Biochemist: The target is the ribonuclease VapC, or possibly one domain of it: MKPILLDTDVLSHYLNNESTTVLYAEKYIQEFRQLSISIITHYEVLNGLYYRDARRRLIVFEKFTALHQILPLTLESVEISARIFADLRQTGRPIGHTDTLIAGVAMANGMQLATNNTAHFERIEGLELVNWTK

The starting design is an 84-residue minibinder: MKKNDDDDDDDEEFEKYLDEIVKLAPEVIELLEENGKDDEIIKLAKETAEMAKEASKKFKDHEDIFLLNIIYIILRTLLIQVEQ

The predicted pose of the binder on its target:
């Protein structure tokens, strides 16, 4: 199995105890010991929790992330993300900034991306996608 | 996403879920201690278990299923990570 980065939607399915996503995640943890998310995904979850003023949920989410890997933005990942964003914009097929930043993190770390949003990410050459809902 | 108002079915499944979490927590803590895991991991497990106990006491106070899901997932992760 290759290393995998989770996008925000797949992490959300996992945190909601969705059975198929949980099966894939537990098999991954058995091999790699940790899940991996980007700091962008971490930000997106925190944004939602702070918006709702969800104090107890914040505490337990912090405990969850303490068991897993949060991958940072780096110069390499940002350069990859900037190239992706510019290329897609120039060809009239733009995707959001957060999606390109997540893709850059996955590619900089040699990872596949677990996502249900194949319409956006399949436009990115060199990024391998996996589906944790099949 | 819509939630059903079938209180009896939701209460029964919620109570089973709580029971499962409450049973799992001490098993995970015991395994972590027996396998000599870091004090920080054991502390995380014990704090998670206390949050599960608090959720159990407040059963009828309209509990947060998202909170319970993450508690369960934390305990499952720790169990997988401690395996022999």
């Amino acid at each position: 199995m290759k290393p995998i980065l989770l996008d925000t939607d797949v992490l959300s399915h996992y945190l909601n105890n969705e059975s198929t996503t949980v099966l894939y995640a537990e098999k991954y943890i058995q091999e790699f010991r940790q899940l991996s998310i980007s700091i962008i995904t971490h930000y997106e979850v925190l944004n939602g929790l702070y918006y709702r003023d969800a104090r107890r949920r914040l505490i337990v989410f912090e405990k969850f992330t303490a068991l897993h890997q949060i991958l940072p933005l780096t110069l390499e990942s940002v350069e990859i993300s900037a190239r992706i964003f510019a290329d897609l914009r120039q060809t009239g097929r733009p995707i959001g900034h957060t999606d390109t930043l997540i893709a850059g993190v996955a590619m900089a770390n040699g990872m596949q991306l677990a996502t249900n949003n194949t319409a956006h990410f399949e436009r990115i050459e060199g990024l391998e996608l996996v589906n944790w809902t099949k | 996403m819509k939630k059903n108002d079938d209180d009896d079915d939701d209460d029964e499944e919620f109570e089973k879920y709580l029971d499962e979490i409450v049973k799992l927590a001490p098993e995970v803590i015991e395994l972590l201690e027996e396998n000599g895991k870091d004090d920080e991991i054991i502390k995380l497990a014990k704090e998670t278990a206390e949050m599960a106990k608090e959720a159990s006491k407040k059963f009828k106070d309209h509990e947060d299923i998202f909170l319970l899901n993450i508690i369960y997932i934390i305990l499952r992760t720790l169990l997988i990570q401690v395996e022999q």

Where do they meet?

Structural biologist: Every structure and binding effect we discuss is computed, not measured. The site is mostly helical. The target presents hydrophobic L15, I29, V60, F64 and L67, basic R56, R57 and K63, acidic E26, and polar N16 and N17. The binder's third helix makes most contacts, helped by its second. Each round tests swaps on the baseline, the best design so far.

Biochemist: Can I order L44->T with E47->D without worrying about losing binding?

Structural biologist: No, predicted binding drops sharply. In the binder's second helix, L44 packs against target K63 and L67, whereas threonine only grazes K63. D47 keeps the glutamate's salt bridge to K63, so the lost hydrophobic contact is the likelier cause. The starting design remains the baseline.

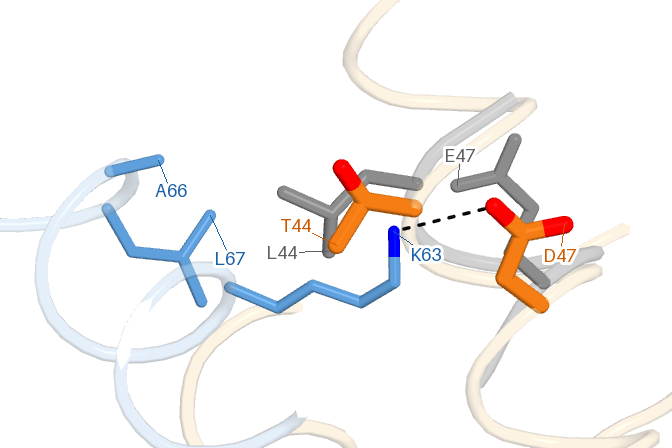
L44->T and E47->D near target K63, A66 and L67, with old side chains gray, new ones orange and target residues blue. Only one of the repeated predictions is pictured each time, with dashes for its possible hydrogen bonds; a bond that most other predictions lack is treated as absent in the text.

Biochemist: Would L67->M with L78->P be a step backward?

Structural biologist: Yes, a large one in the prediction. Methionine keeps the binder leucine's contacts with target R56 and V60 and adds R57. P78, however, loses target L67, and binder T77 loses its hydrogen bond to target Y14. Proline lacks a backbone NH and may distort the third helix.

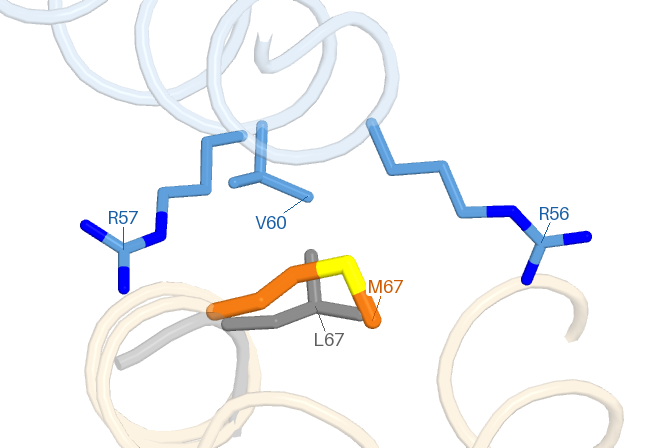
L67->M beside target R56, R57 and V60.

Biochemist: Is the variant with L44->A and I71->W worse at binding than the baseline?

Structural biologist: Yes, it is predicted to be far worse. Alanine gives up leucine's hold on target K63 and L67. W71 keeps target V60 and adds K63, but binder M51 loses target I59 and V60, perhaps crowded out by the large ring.

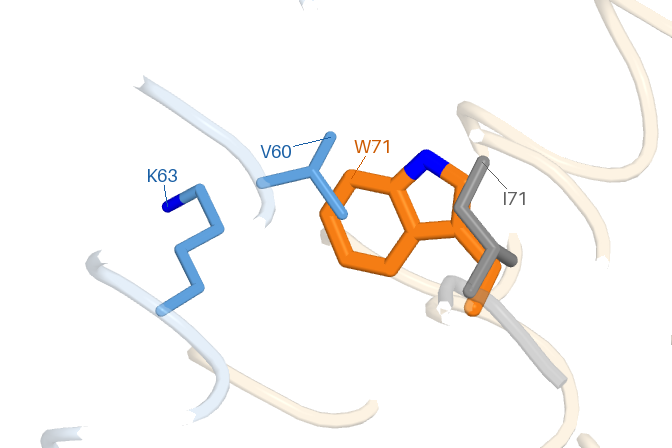
I71->W beside target V60 and K63.

Biochemist: If the binder carried F66->Y and L78->E, would binding get stronger?

Structural biologist: No, it should weaken greatly. Binder F66 touches target L15 and R57, while tyrosine retains only R57. E78 still lies against target L67, but a carboxylate is a poor partner for leucine. Either swap could be responsible.

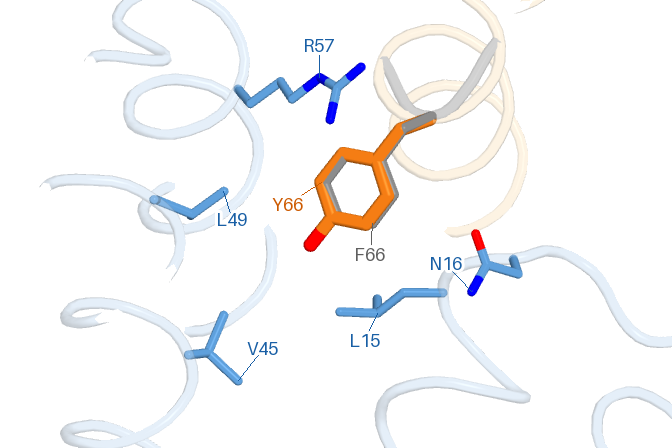
F66->Y among target L15, N16, V45, L49 and R57.

Biochemist: Could I order D64->P with I71->M and keep binding?

Structural biologist: No, expect a steep drop. Binder D64 forms a salt bridge with target R57, which proline merely brushes. M71 touches target V60 just as isoleucine does, so I suspect the missing charge or proline's constraint on the backbone.

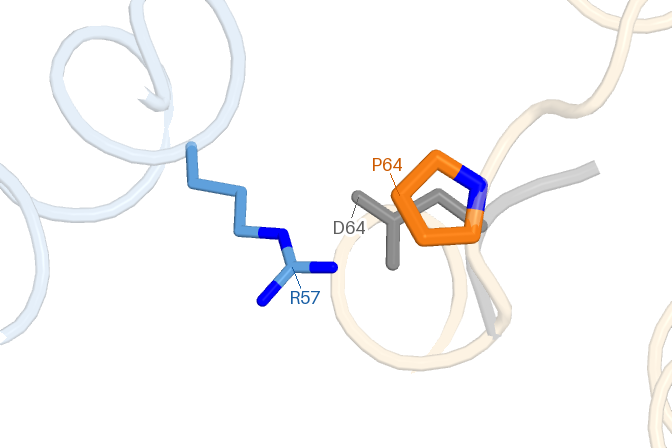
D64->P beside target R57.

Biochemist: Would D64->N with L78->A set the binder back?

Structural biologist: Yes, modelled binding worsens greatly. Asparagine resembles aspartate but is neutral: the bridge to target R57 goes, leaving a faint contact with R56. A78 no longer reaches target L67. An ionic and a hydrophobic contact vanish together, so I cannot divide the blame.

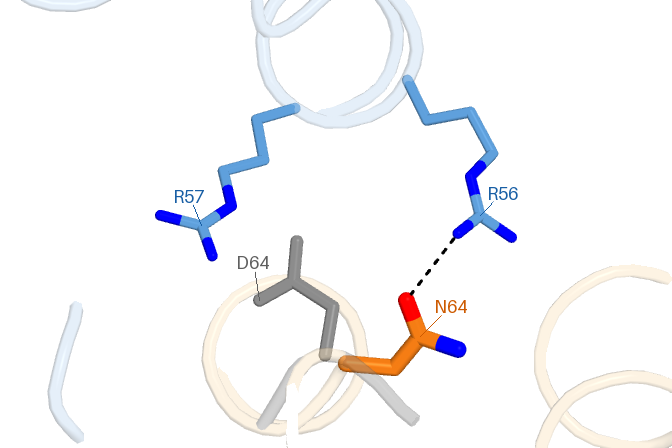
D64->N near target R56 and R57.

Biochemist: Does I74->K with I80->H bind worse than the baseline?

Structural biologist: Yes, far worse by prediction. Binder I74 normally rests on target K63 and F64, and I80 on target E26, I29 and Q30. The variant has no reliable docked arrangement, so its contacts are unknown. Placing lysine beside a target lysine and phenylalanine is plausibly costly.

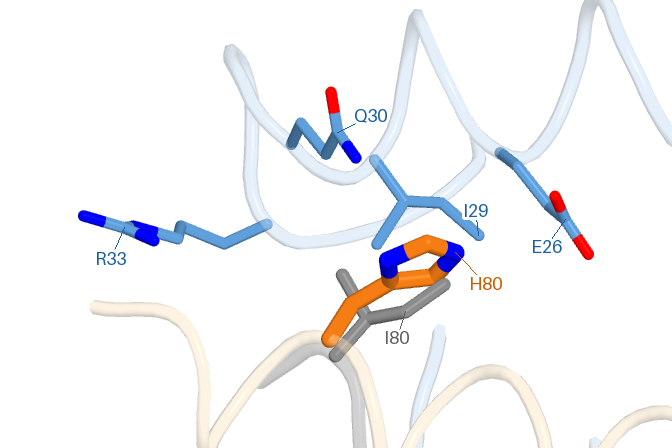
I80->H with target E26, I29, Q30 and R33.

Biochemist: With F66->V and L67->D, would binding strengthen?

Structural biologist: Yes, it is predicted to strengthen. Binder L67 packs against target R56 and V60. Aspartate gives up V60 but forms salt bridges with both R56 and R57, and binder E63 gains one with R57. V66 keeps target R57 and releases L15. Matching acids to the arginine pair probably helps, though neither swap is tested alone. Both enter the baseline.

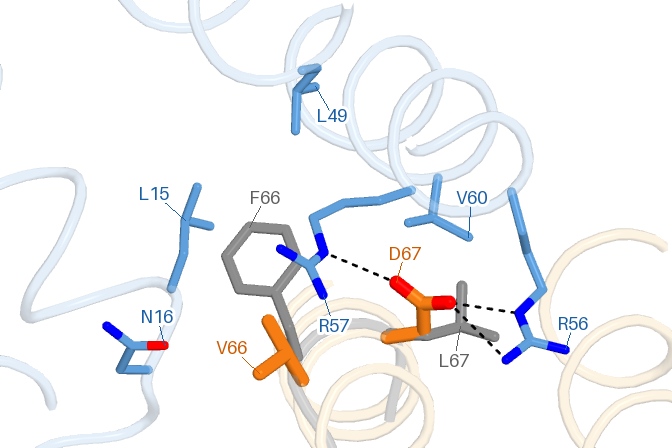
L67->D and F66->V among target L15, N16, L49, R56, R57 and V60.

Biochemist: Is D64->Q with R76->Y safe to order?

Structural biologist: No, binding likely falls a long way. In this baseline, binder D64 pairs with target R56, while glutamine finds no lasting partner. Y76 still touches target E26 but cannot replace arginine's salt bridge. Losing both charge pairs could explain the drop.

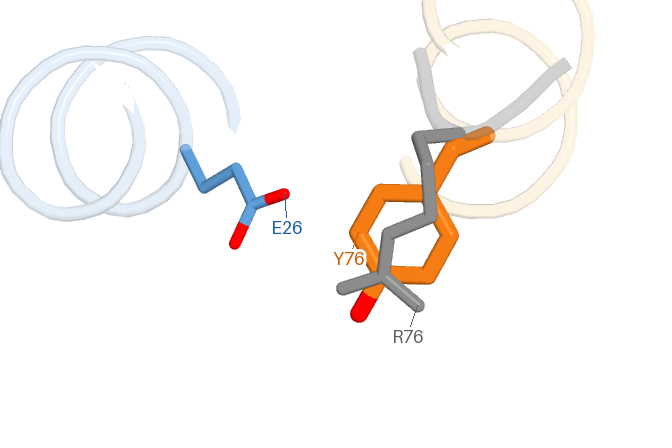
R76->Y beside target E26.

Biochemist: Would K2->N with N69->I be a step backward?

Structural biologist: No, a predicted step forward. Binder position 2 lies in a loop, off the interface with either residue. In the third helix, N69 touches target N17, while isoleucine covers both N16 and N17. That broader packing and isoleucine's greater helix preference may explain the gain. The baseline takes both swaps.

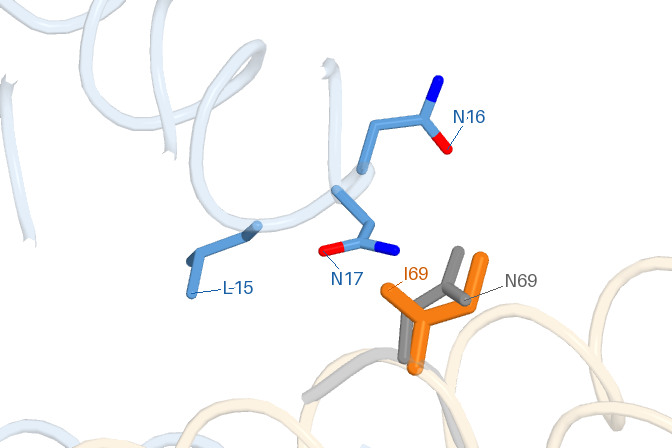
N69->I near target L15, N16 and N17.

Biochemist: Is the variant with E63->F and I73->L a worse binder?

Structural biologist: Yes, it is computed to be worse. Binder E63 has a salt bridge and a backbone hydrogen bond with target R57, whereas phenylalanine simply lies against R56. L73 keeps target Y14 but trades N17 and F64 for L15 and V22. Either change could matter.

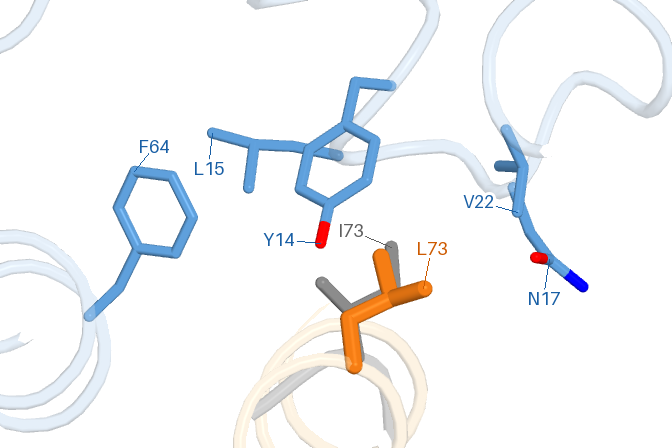
I73->L among target Y14, L15, N17, V22 and F64.

Biochemist: Would binding get stronger if E63->F came with E30->R?

Structural biologist: No, it should weaken. Binder position 30, in the first helix, makes no lasting target contact either way, which points toward F63. Again the glutamate's bonds to target R57 disappear. Binder D64 switches from target R56 to R57, and D67 also loses its bridge to R56.

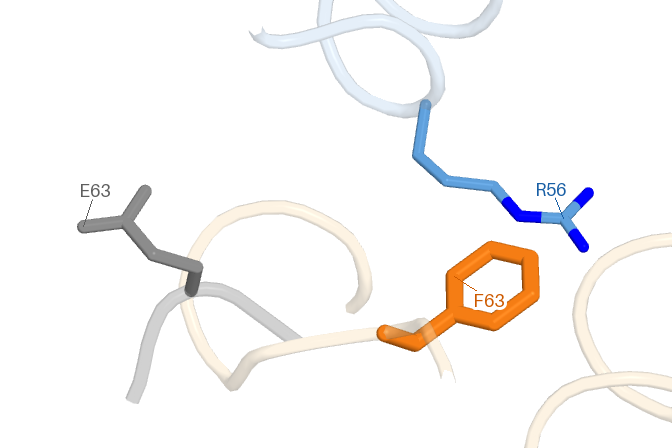
E63->F beside target R56, with the old binder laid onto the new pose.

Biochemist: Can I order E63->F with I74->V without risking binding?

Structural biologist: No, binding likely drops. The shorter V74 keeps target F64 but loses K63. F63 again lies on target R56, which loses its bridges to binder D64 and D67. The recurring pattern suggests that phenylalanine disturbs the charge network, so E63 stays.

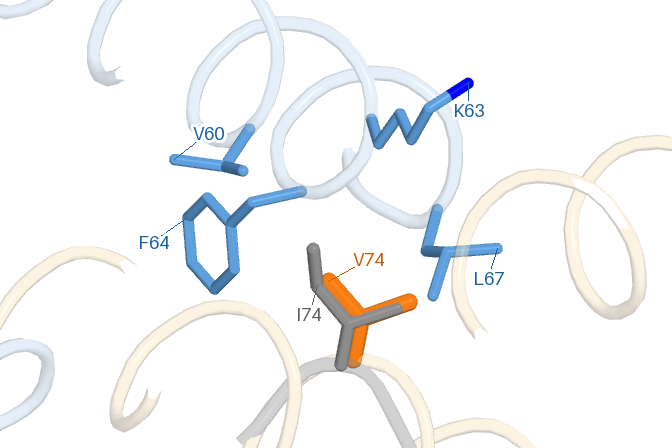
I74->V among target V60, K63, F64 and L67.

Biochemist: Does I70->S with Y72->M take us backward?

Structural biologist: Yes, predicted binding worsens. Binder I70 nestles among target L15, R57 and V60, but small, polar serine only skims L15 and V60. Position 72 hardly meets target N17 with either residue, so lost packing at 70 is the likelier explanation.

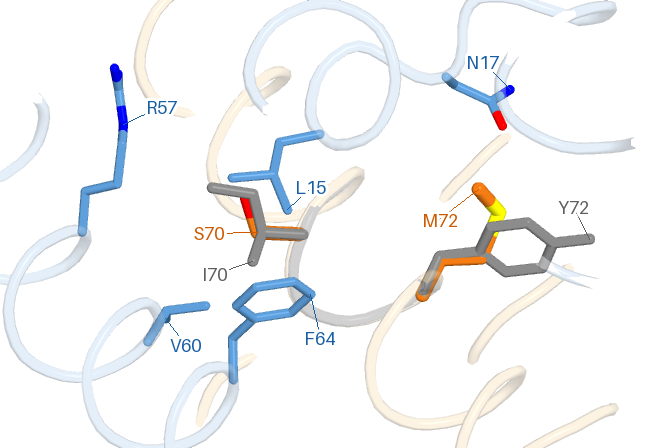
I70->S and Y72->M near target L15, N17, R57, V60 and F64.

Biochemist: Is the variant with D5->A and L44->I worse than the baseline?

Structural biologist: No, the prediction is about equivalent. Binder position 5, in a loop, stays off the interface. I44 loses target K63 but keeps L67, unlike threonine or alanine, suggesting that this hydrophobic contact matters more. The baseline is unchanged.

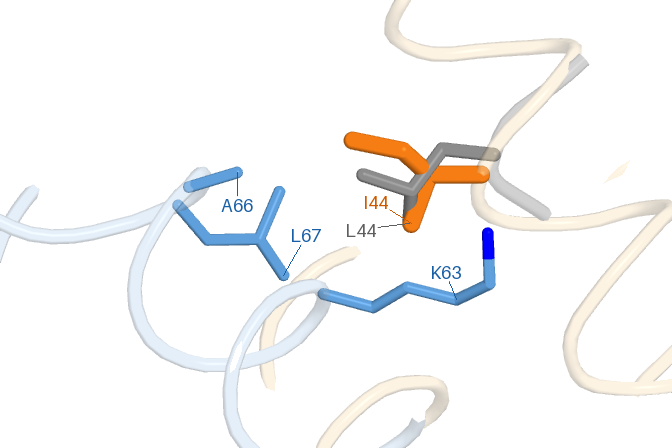
L44->I beside target K63, A66 and L67.

Biochemist: If the binder carried D64->R and V82->T, would it bind more tightly?

Structural biologist: No, modelled binding weakens. Arginine replaces the salt bridge to target R56 with a nearby like charge, which presumably repels. T82 gives up only valine's marginal contact with target R33.

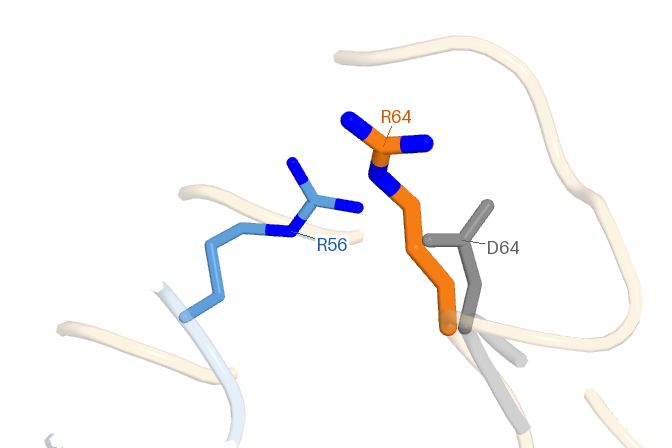
D64->R beside target R56.

Biochemist: Can I order I71->V with Y72->K without losing binding?

Structural biologist: Yes, binding should hold steady. V71 only grazes target V60, where isoleucine packs, and K72 is as peripheral to target N17 as tyrosine. Binder T77 loses its hydrogen bond to target Y14, and the contacts don't explain why these losses cost so little. The baseline stands.

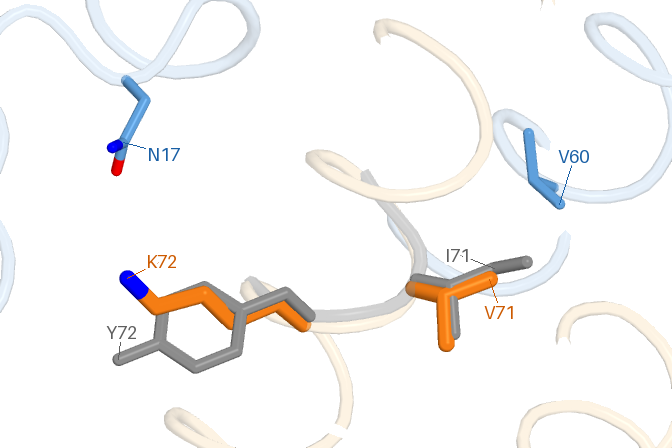
I71->V and Y72->K near target V60 and N17.

Biochemist: Which design is best overall?

Structural biologist: The one carrying K2->N, F66->V, L67->D and N69->I. It is predicted to bind better than the start, with a confidently modelled interface: MNKNDDDDDDDEEFEKYLDEIVKLAPEVIELLEENGKDDEIIKLAKETAEMAKEASKKFKDHEDIVDLIIIYIILRTLLIQVEQ

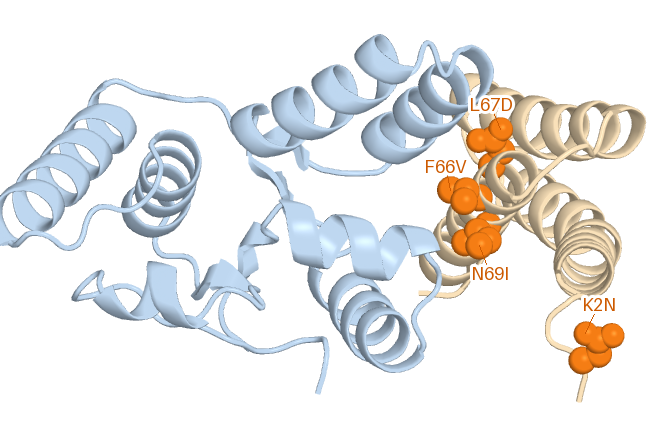
The final complex, with the target pale blue, the binder pale orange and side chains that differ from the start as orange spheres.

Biochemist: So what does this target want from a binder?

Structural biologist: The predictions favor acids at binder positions 63, 64 and 67, facing target R56 and R57. They also favor keeping binder E47 opposite target K63, and binder R76 opposite target E26.

Between those charges, they favor sizeable aliphatic side chains: binder I70, I73 and I74 over the patch formed by target Y14, L15, V60 and F64, with M51 beside target I59 and V60. Target L67 suits leucine or isoleucine at binder 44 and leucine at 78. Toward the edges, the best design has isoleucine at 69 against target N16 and N17, isoleucine at 80 against target I29, and valine at 66 against target R57. Binder 71 and 72 appear to tolerate valine and lysine.

Because the swaps come in pairs, individual preferences remain inferences. Still, the predictions argue against removing the acids at binder 63 or 64, putting proline in the third helix, or placing small, polar or charged residues at 44, 70, 74 and 78.